# Reshaping a nanobody against a GntR family regulator

The target was a GntR family transcriptional regulator from Bacillota, or possibly one domain of it. The nanobody's site spanned several helices and adjoining loops.

Target sequence: MFRIDQRNSTPIYQQLVQEVKEAILKGLLRPSERLPSVRELAVQLTINPNTIQKSYQELERQGIIENLQGKGTFVAEHYRPTKDRERLSILKDDLRRILVDAHYLGLNEDELLRMVEQLLTELKMGEDNR

Starting nanobody: QVQLQESGGGLVQAGGSLRLSCAVSGSIFGITSLGWYRQAPGKQREFVASITSDGTTFYRDSVKGRFTISRDNAKNTVYLQMNSLKPEDTAVYYCNADQEVSGSYNPFAEYWGQGTQVTVSS

This is the structural model for those sequences.
Amino acid sequence: MFRIDQRNSTPIYQQLVQEVKEAILKGLLRPSERLPSVRELAVQLTINPNTIQKSYQELERQGIIENLQGKGTFVAEHYRPTKDRERLSILKDDLRRILVDAHYLGLNEDELLRMVEQLLTELKMGEDNR
Amino acid sequence: QVQLQESGGGLVQAGGSLRLSCAVSGSIFGITSLGWYRQAPGKQREFVASITSDGTTFYRDSVKGRFTISRDNAKNTVYLQMNSLKPEDTAVYYCNADQEVSGSYNPFAEYWGQGTQVTVSS
């Protein structure tokens, strides 16, 4: 279900958070669906349980998943974005860096916009399953 | 920045024991987990054992009961006592640390040592 590439310079924590978010966006995990326990996922992925615990805590802080005591961890039934202005500012700075890099890779505006459209389609962000 | 230095690897006969050490230095505030992964040739790196800042331990099922992780906070060192070693335990063993980083979009940093070879002969 989740793919972690330990050859990737991206930390395992970041990869796991991204994989869960993408699975939800793509409809592979539906609202109220149960996620594997920390232990189950650590065995499946052969990674430190503490790393998974921290990943689940961050996803819960963002409102993407819910931990129901005694029942497990679930995809949030009604996603409610956290108004996190600091995270939005950091996101904008990251996007600025990406756009500068795109310029030096020779991408013009139309090519960049087509790339964005393709990625949004791959992530199913325009789907009517709200 | 956190720096991790492993020691204690070597060649040992099956059934034998080794103790790995990992010295932790640098900006160590906020480390939440210290542990060990291993990688055999041609295989993915796999979790072995970890210990959290509050002393909670985790073990891969295949080493539970044979390996013991411990830490000495005064020396900033984590240890992996490996008993009843099997040829299947042959790998490069990597020390690993997770650190909580405040004020970051990515609130955790991850560090790795250079690795120490453990070879278990039959």

All structures and binding outcomes were computed, not measured. Numbering runs sequentially along each chain and follows no antibody scheme.

In the starting model, the nanobody's framework residues Tyr37 and Phe47 lay against the target loop from Thr46 to Asn48. Binder Ser33 (CDR1) and Ser50 (CDR2) both hydrogen-bonded to target Asn48. CDR3 reached target Pro11 through Gln14, as well as Thr51, Lys54, Arg87 and Ile90.

Each step changed the best design so far, called the parent, and was compared with it. All changes were in the nanobody.

## Step 1: p.Ser33Asn

Our model suggested that p.Ser33Asn severely hindered recognition of the target. Ser33 had hydrogen-bonded to target Asn48 and rested against Asn50, whereas the variant could not be placed reliably. Asparagine is also polar, but its larger amide may not have fitted where a small hydroxyl did. Serine stayed.

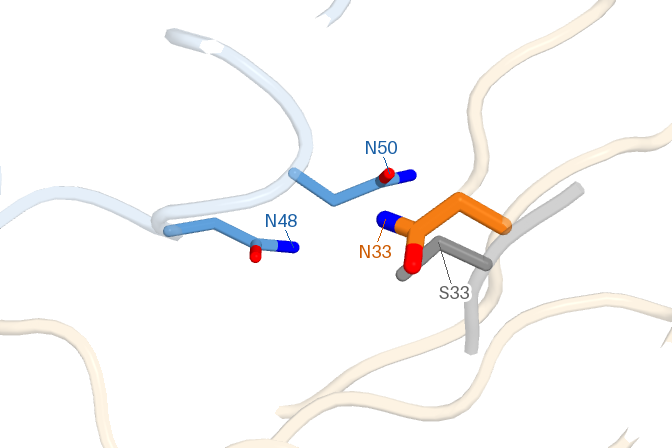
The p.Ser33Asn change, with the old side chain in gray, the new one in orange, and target Asn48 and Asn50 in blue. Throughout, dashed lines are the polar contacts of just the one model drawn; the text counts only contacts that most of the models share.

## Step 2: p.Thr52Asp/p.Tyr105Val/p.Glu110Leu

The predicted outcome of these changes was a much less stable complex, and the parent stood. Thr52 in CDR2 had touched target Asn50. In CDR3, Tyr105 had leaned on target Arg87 and Ile90, and Glu110 had hydrogen-bonded to the backbone of target Ile12. A leucine side chain cannot make that bond, but with three changes and no dependable structure, the cause remained open.

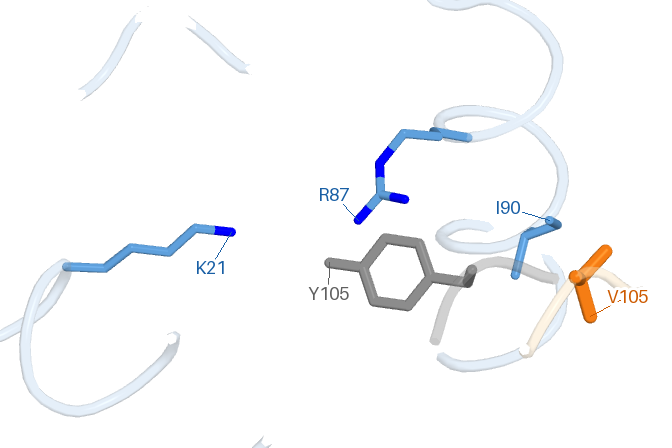
The p.Tyr105Val change, overlaid on the parent's pose, near target Lys21, Arg87 and Ile90.

## Step 3: p.Thr32Leu/p.Asp98Phe/p.Tyr105Asp

Honestly, this mutant looked like a long step backward in the model, and it was dropped. Its binding position was uncertain. Thr32 in CDR1 had only grazed the target, but Asp98 in CDR3 had hydrogen-bonded to target Thr51, which a phenyl ring cannot do. Losing Tyr105's ring beside target Arg87 and Ile90, or adding bulk at position 32, may also have hurt.

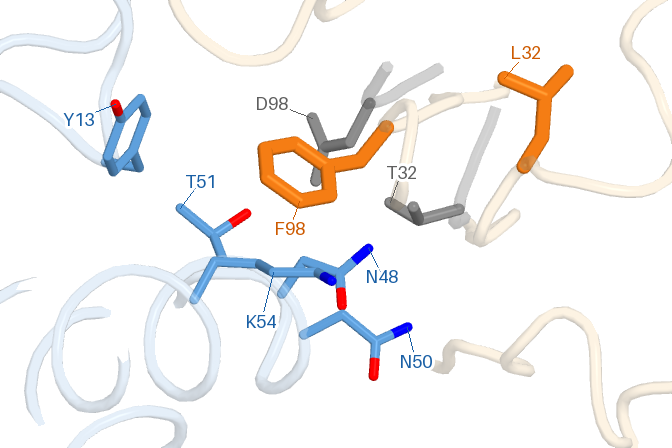
The p.Asp98Phe and p.Thr32Leu changes near target Asn50, Thr51 and Lys54.

## Step 4: p.Asn106Tyr

Here p.Asn106Tyr raised predicted binding. Asparagine at this CDR3 position had touched only target Gln14, while tyrosine also lay against Tyr13 and Val17. The ring probably covered more nonpolar surface on that helix, outweighing a lost contact between binder Tyr105 and target Ile90. This variant became the parent.

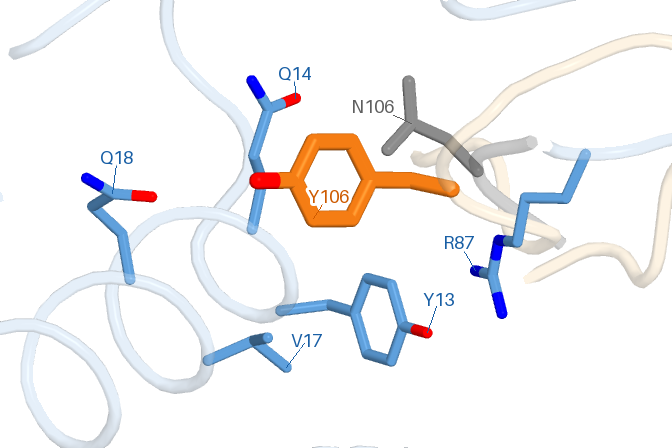
The p.Asn106Tyr change beside target Tyr13, Gln14 and Val17.

## Step 5: p.Thr32Ile/p.Asp98Glu/p.Tyr106Asn

Our model suggested that this trio hindered recognition, so it was not kept. Ile32 reached target Lys54, and the longer Glu98 hydrogen-bonded to both Asn50 and Thr51 of the target. However, Asn106 gave up target Tyr13 and Val17, while binder Tyr105 regained target Ile90 but lost a backbone hydrogen bond with Arg87. Given step 4, removing the ring at 106 was a likely contributor.

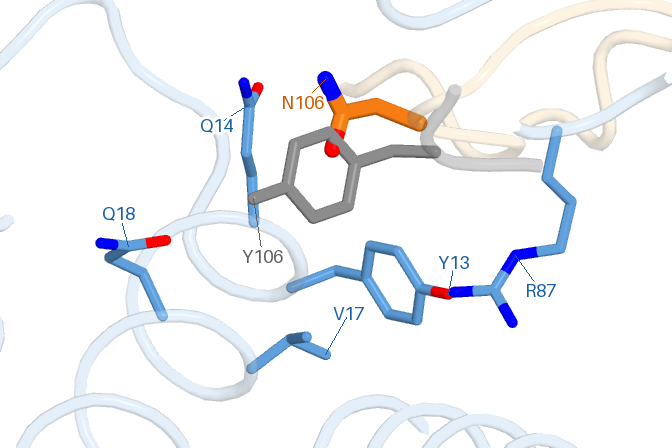
The p.Tyr106Asn change beside target Tyr13, Gln14 and Val17.

## Step 6: p.Tyr106Leu

The computed outcome of p.Tyr106Leu was a less stable complex. Leucine still touched target Tyr13 and Gln14 but no longer Val17. Being hydrophobic was apparently not enough without the ring's reach, and tyrosine stayed.

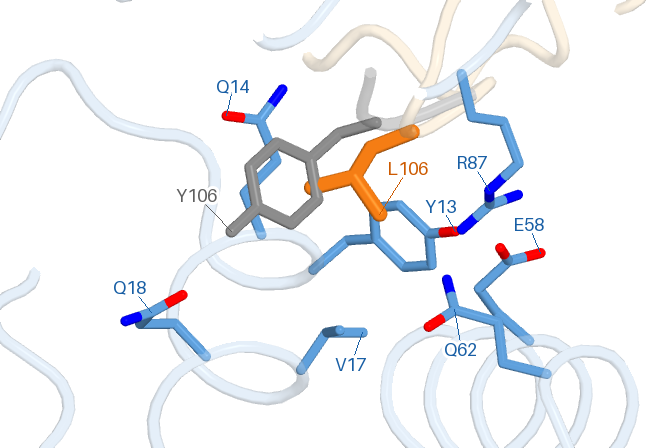
The p.Tyr106Leu change near target Tyr13, Gln14, Val17 and Gln18.

## Step 7: p.Ser50Thr/p.Ser104Arg

This double mutant looked like a major setback in the prediction and was discarded. Ser50 had hydrogen-bonded to target Asn48, and Ser104 in CDR3 had just brushed target Ile90. Threonine keeps a hydroxyl but adds a methyl group that may have crowded the loop, while arginine brings bulk and charge. No trustworthy complex emerged to distinguish these explanations.

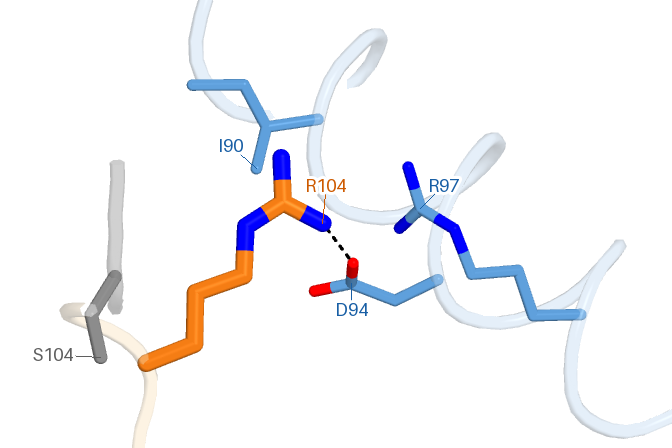
The p.Ser104Arg change near target Ile90, Asp94 and Arg97.

## Step 8: p.Ser33Val/p.Phe58Gly/p.Asp98Ser

Here the three changes sharply lowered predicted binding, and the parent remained. Valine lacked Ser33's hydroxyl for target Asn48, glycine removed the CDR2 ring that had covered target Pro49, and serine may have been too short to replace Asp98 at target Thr51. Any of these could explain why the model found no convincing fit.

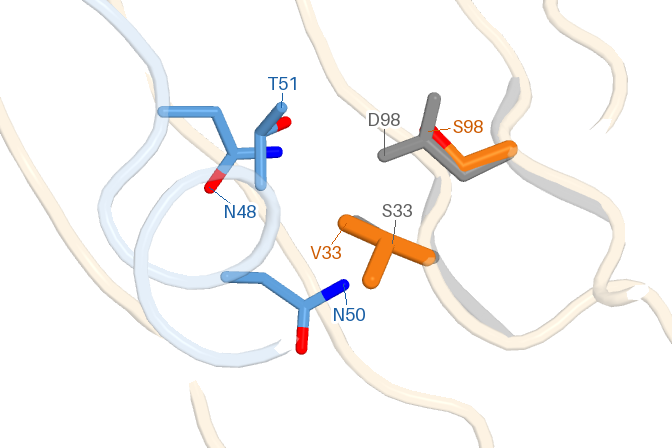
The p.Ser33Val and p.Asp98Ser changes, overlaid on the parent's pose, near target Asn48, Asn50 and Thr51.

## Step 9: p.Tyr106Asp

Our model suggested that p.Tyr106Asp hindered recognition. Like asparagine, aspartate touched only target Gln14, leaving Tyr13 and Val17. Binder Tyr105 recovered its contact with target Ile90, but a short, charged side chain seemed a poor match for the partly nonpolar patch. Tyr106 was retained.

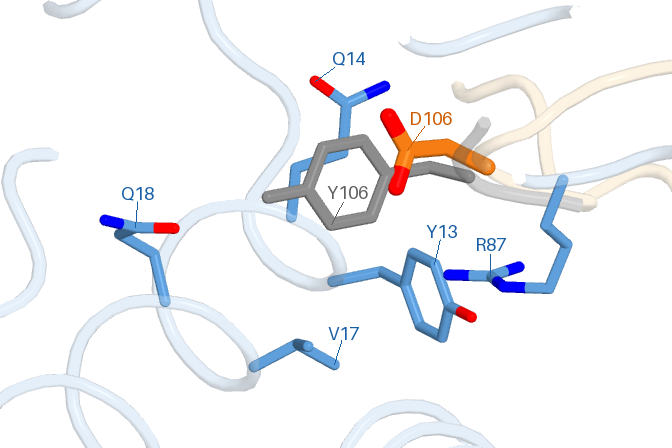
The p.Tyr106Asp change beside target Tyr13, Gln14 and Val17.

## Step 10: p.Phe58Tyr

The predicted outcome of p.Phe58Tyr was a complex of about the same stability. Tyrosine kept the contact with target Pro49, added one with Asn50 and hydrogen-bonded to Gln53. Binder Asp61 also formed a salt bridge with target Arg39 that the parent lacked. These added contacts did not explain the flat result, and the parent was kept.

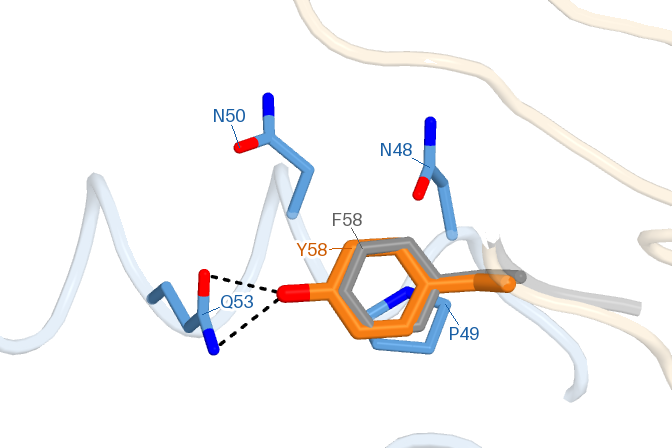
The p.Phe58Tyr change near target Pro49, Asn50 and Gln53.

## Step 11: p.Phe58Asn/p.Phe108Ile/p.Glu110Asp

Honestly, this mutant looked like an improvement in the model, and it became the parent. Asn58 still met target Pro49, and Ile108 in CDR3 took over phenylalanine's contacts with target Tyr13 and Lys54. Asp110 kept the contact with target Pro11 and the bond to Ile12's backbone, though it no longer packed against Ile12.

Elsewhere, binder Tyr37 gained target Gln6, and binder Tyr105 regained target Ile90. Smaller side chains may have let the surfaces settle together better, but no single change could be credited.

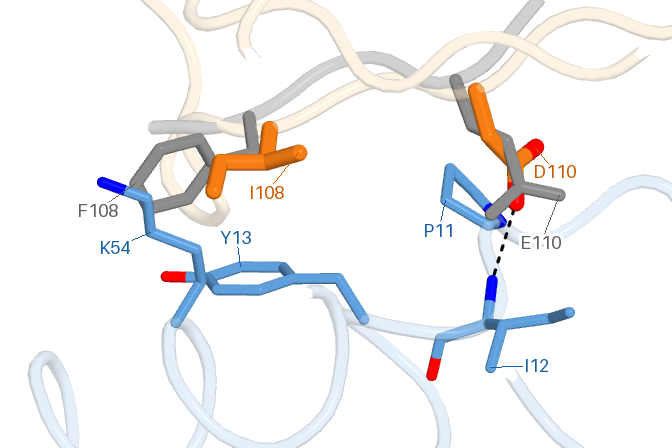
The p.Glu110Asp and p.Phe108Ile changes near target Pro11, Ile12, Tyr13 and Lys54.

## Step 12: p.Asp110Tyr

Here p.Asp110Tyr greatly lowered predicted binding, leaving the nanobody's placement unresolved. Aspartate's compact carboxylate was well suited to accept a hydrogen bond from the backbone of target Ile12. A large ring probably could neither reproduce that geometry nor fit beside target Pro11. Asp110 stayed.

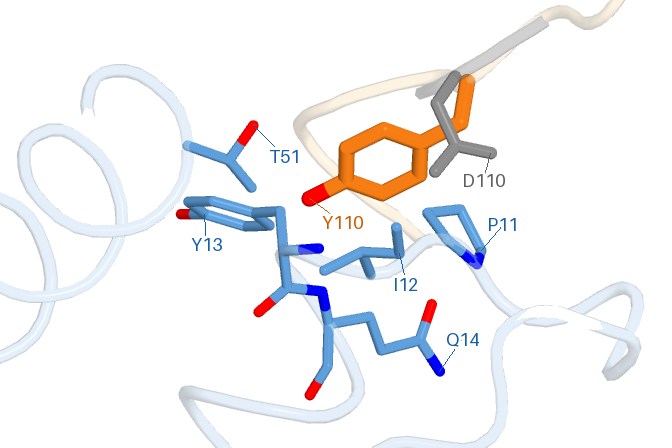
The p.Asp110Tyr change, overlaid on the parent's pose, near target Pro11, Ile12 and Tyr13.

## Step 13: p.Thr32Ile/p.Tyr105Asn

Our model suggested that this pair enhanced recognition, and both changes were carried forward. Ile32 rested on target Lys54, which threonine had only skimmed, plausibly using the lysine's hydrocarbon stem. Asn105 lost tyrosine's contact with target Leu91 but kept Arg87 and Ile90, and it hydrogen-bonded to Arg87's backbone.

Charge pairings shifted too. Binder Asp61 regained its salt bridge with target Arg39, although binder Lys64 brought a like charge close to that arginine, and binder Glu100 lost a salt bridge with target Lys54. Neither change was tested alone, so the credit belonged to the pair.

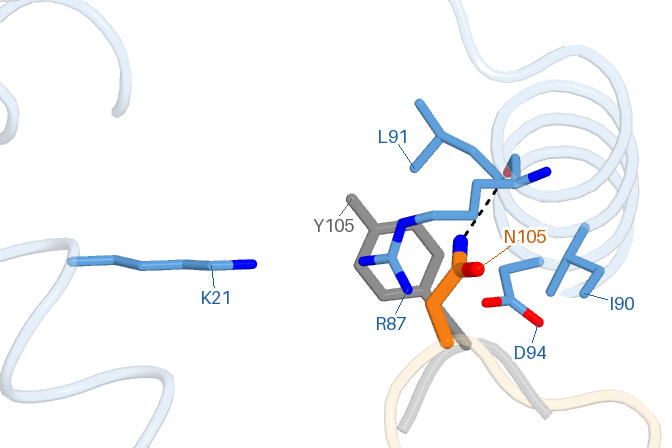
The p.Tyr105Asn change near target Arg87, Ile90 and Leu91.

## Step 14: p.Ile32Leu/p.Tyr106Asn

The computed outcome of this pair was a strongly destabilized complex with no reliable structure, so the parent stood. Tyr106 had covered target Tyr13, Gln14 and Val17, and by now also hydrogen-bonded to Gln18. Its removal probably hurt, and leucine's different branching at 32 may have disturbed the contact with target Lys54.

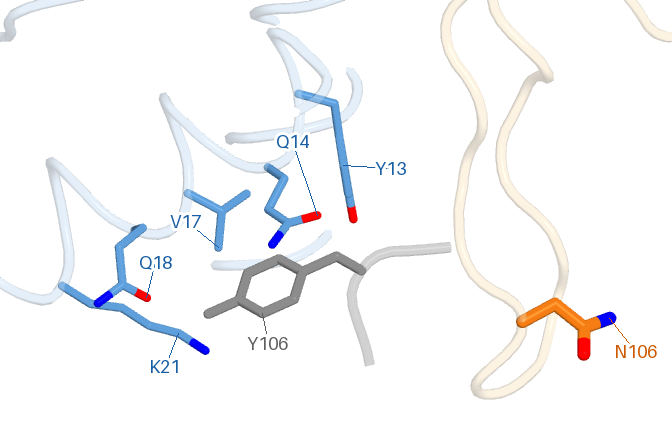
The p.Tyr106Asn change, overlaid on the parent's pose, near target Tyr13, Gln14, Val17 and Gln18.

## Step 15: p.Ile32Phe

The p.Ile32Phe mutant looked like a large step backward in the model. Isoleucine had fitted against target Lys54, but the variant had no clear binding position. Both side chains are hydrophobic, so the ring's size or shape was the likely problem. Ile32 stayed.

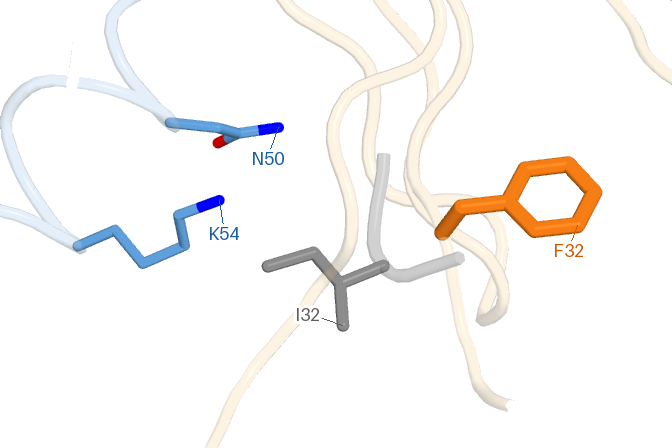
The p.Ile32Phe change beside target Asn50 and Lys54.

## Step 16: p.Asn58Asp/p.Tyr106Phe/p.Ala109Gly

Here the three changes steeply lowered predicted binding and were set aside. Aspartate put a charge where Asn58 had met target Pro49, and phenylalanine lacked Tyr106's hydroxyl for target Gln18. Ala109 had scarcely touched target Pro11, but glycine may have loosened CDR3. With no credible complex, these effects could not be separated.

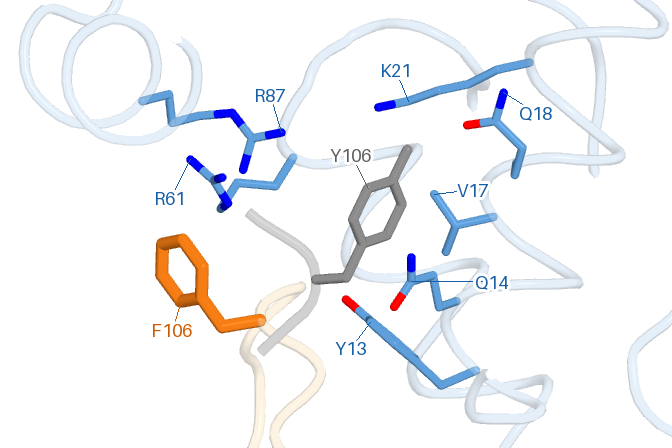
The p.Tyr106Phe change, overlaid on the parent's pose, near target Tyr13, Gln14, Val17 and Gln18.

## Step 17: p.Ile32Leu/p.Ser50Gln

Our model suggested that this pair severely hindered recognition, and the parent was retained. Ile32 had rested on target Lys54 and Ser50 had bonded to target Asn48, but the variant's contacts were too uncertain to read. Glutamine may have been too long for serine's place, or leucine the wrong shape at 32.

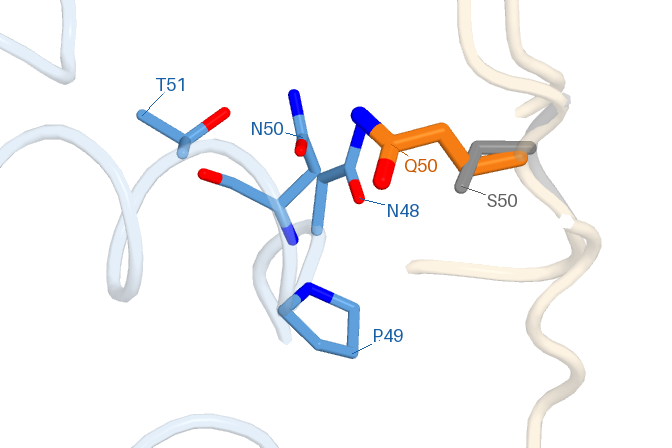
The p.Ser50Gln change, overlaid on the parent's pose, near target Asn48, Pro49 and Asn50.

## The resulting design

The best design came from step 13 and was predicted to bind far better than the start. It carried p.Thr32Ile/p.Phe58Asn/p.Tyr105Asn/p.Asn106Tyr/p.Phe108Ile/p.Glu110Asp.

Final nanobody: QVQLQESGGGLVQAGGSLRLSCAVSGSIFGIISLGWYRQAPGKQREFVASITSDGTTNYRDSVKGRFTISRDNAKNTVYLQMNSLKPEDTAVYYCNADQEVSGSNYPIADYWGQGTQVTVSS

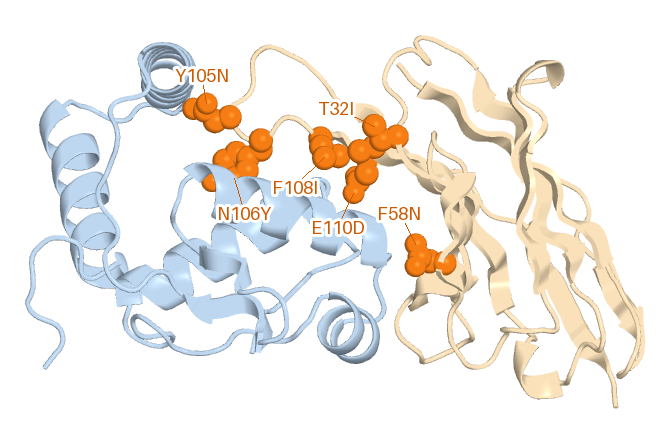
The final complex, with the target in pale blue, the nanobody in pale orange, and side chains that differ from the start as orange spheres.

## What this target wants from a binder

Around target Thr46 to Thr51, the predictions favored keeping the original residues: aromatic Tyr37 and Phe47 against the loop, the small hydroxyls of Ser33 and Ser50 for target Asn48, and Asp98 for target Thr51. Every variant altering binder position 33, 50 or 98 fared worse, although only 33 was tested alone.

The clearest preference was for tyrosine at binder position 106, spanning target Tyr13, Gln14 and Val17 and reaching Gln18. Asparagine, aspartate and leucine all fell short. At 110, the predictions favored an acidic side chain bonded to the backbone of target Ile12.

Medium-sized side chains completed the interface: Ile32 and Ile108 against target Lys54, Asn58 against target Pro49, and Asn105 at the backbone of target Arg87. These, like Asp110, were favored in combinations and were never introduced alone.

The predictions argued against aromatic bulk at 32 or 110 and against enlarging the serines facing target Asn48. Leucine at 32 was also suspect, appearing only in combinations that fared badly. Extra contacts did not by themselves ensure better predicted binding, and the size and shape of each side chain seemed to matter as much.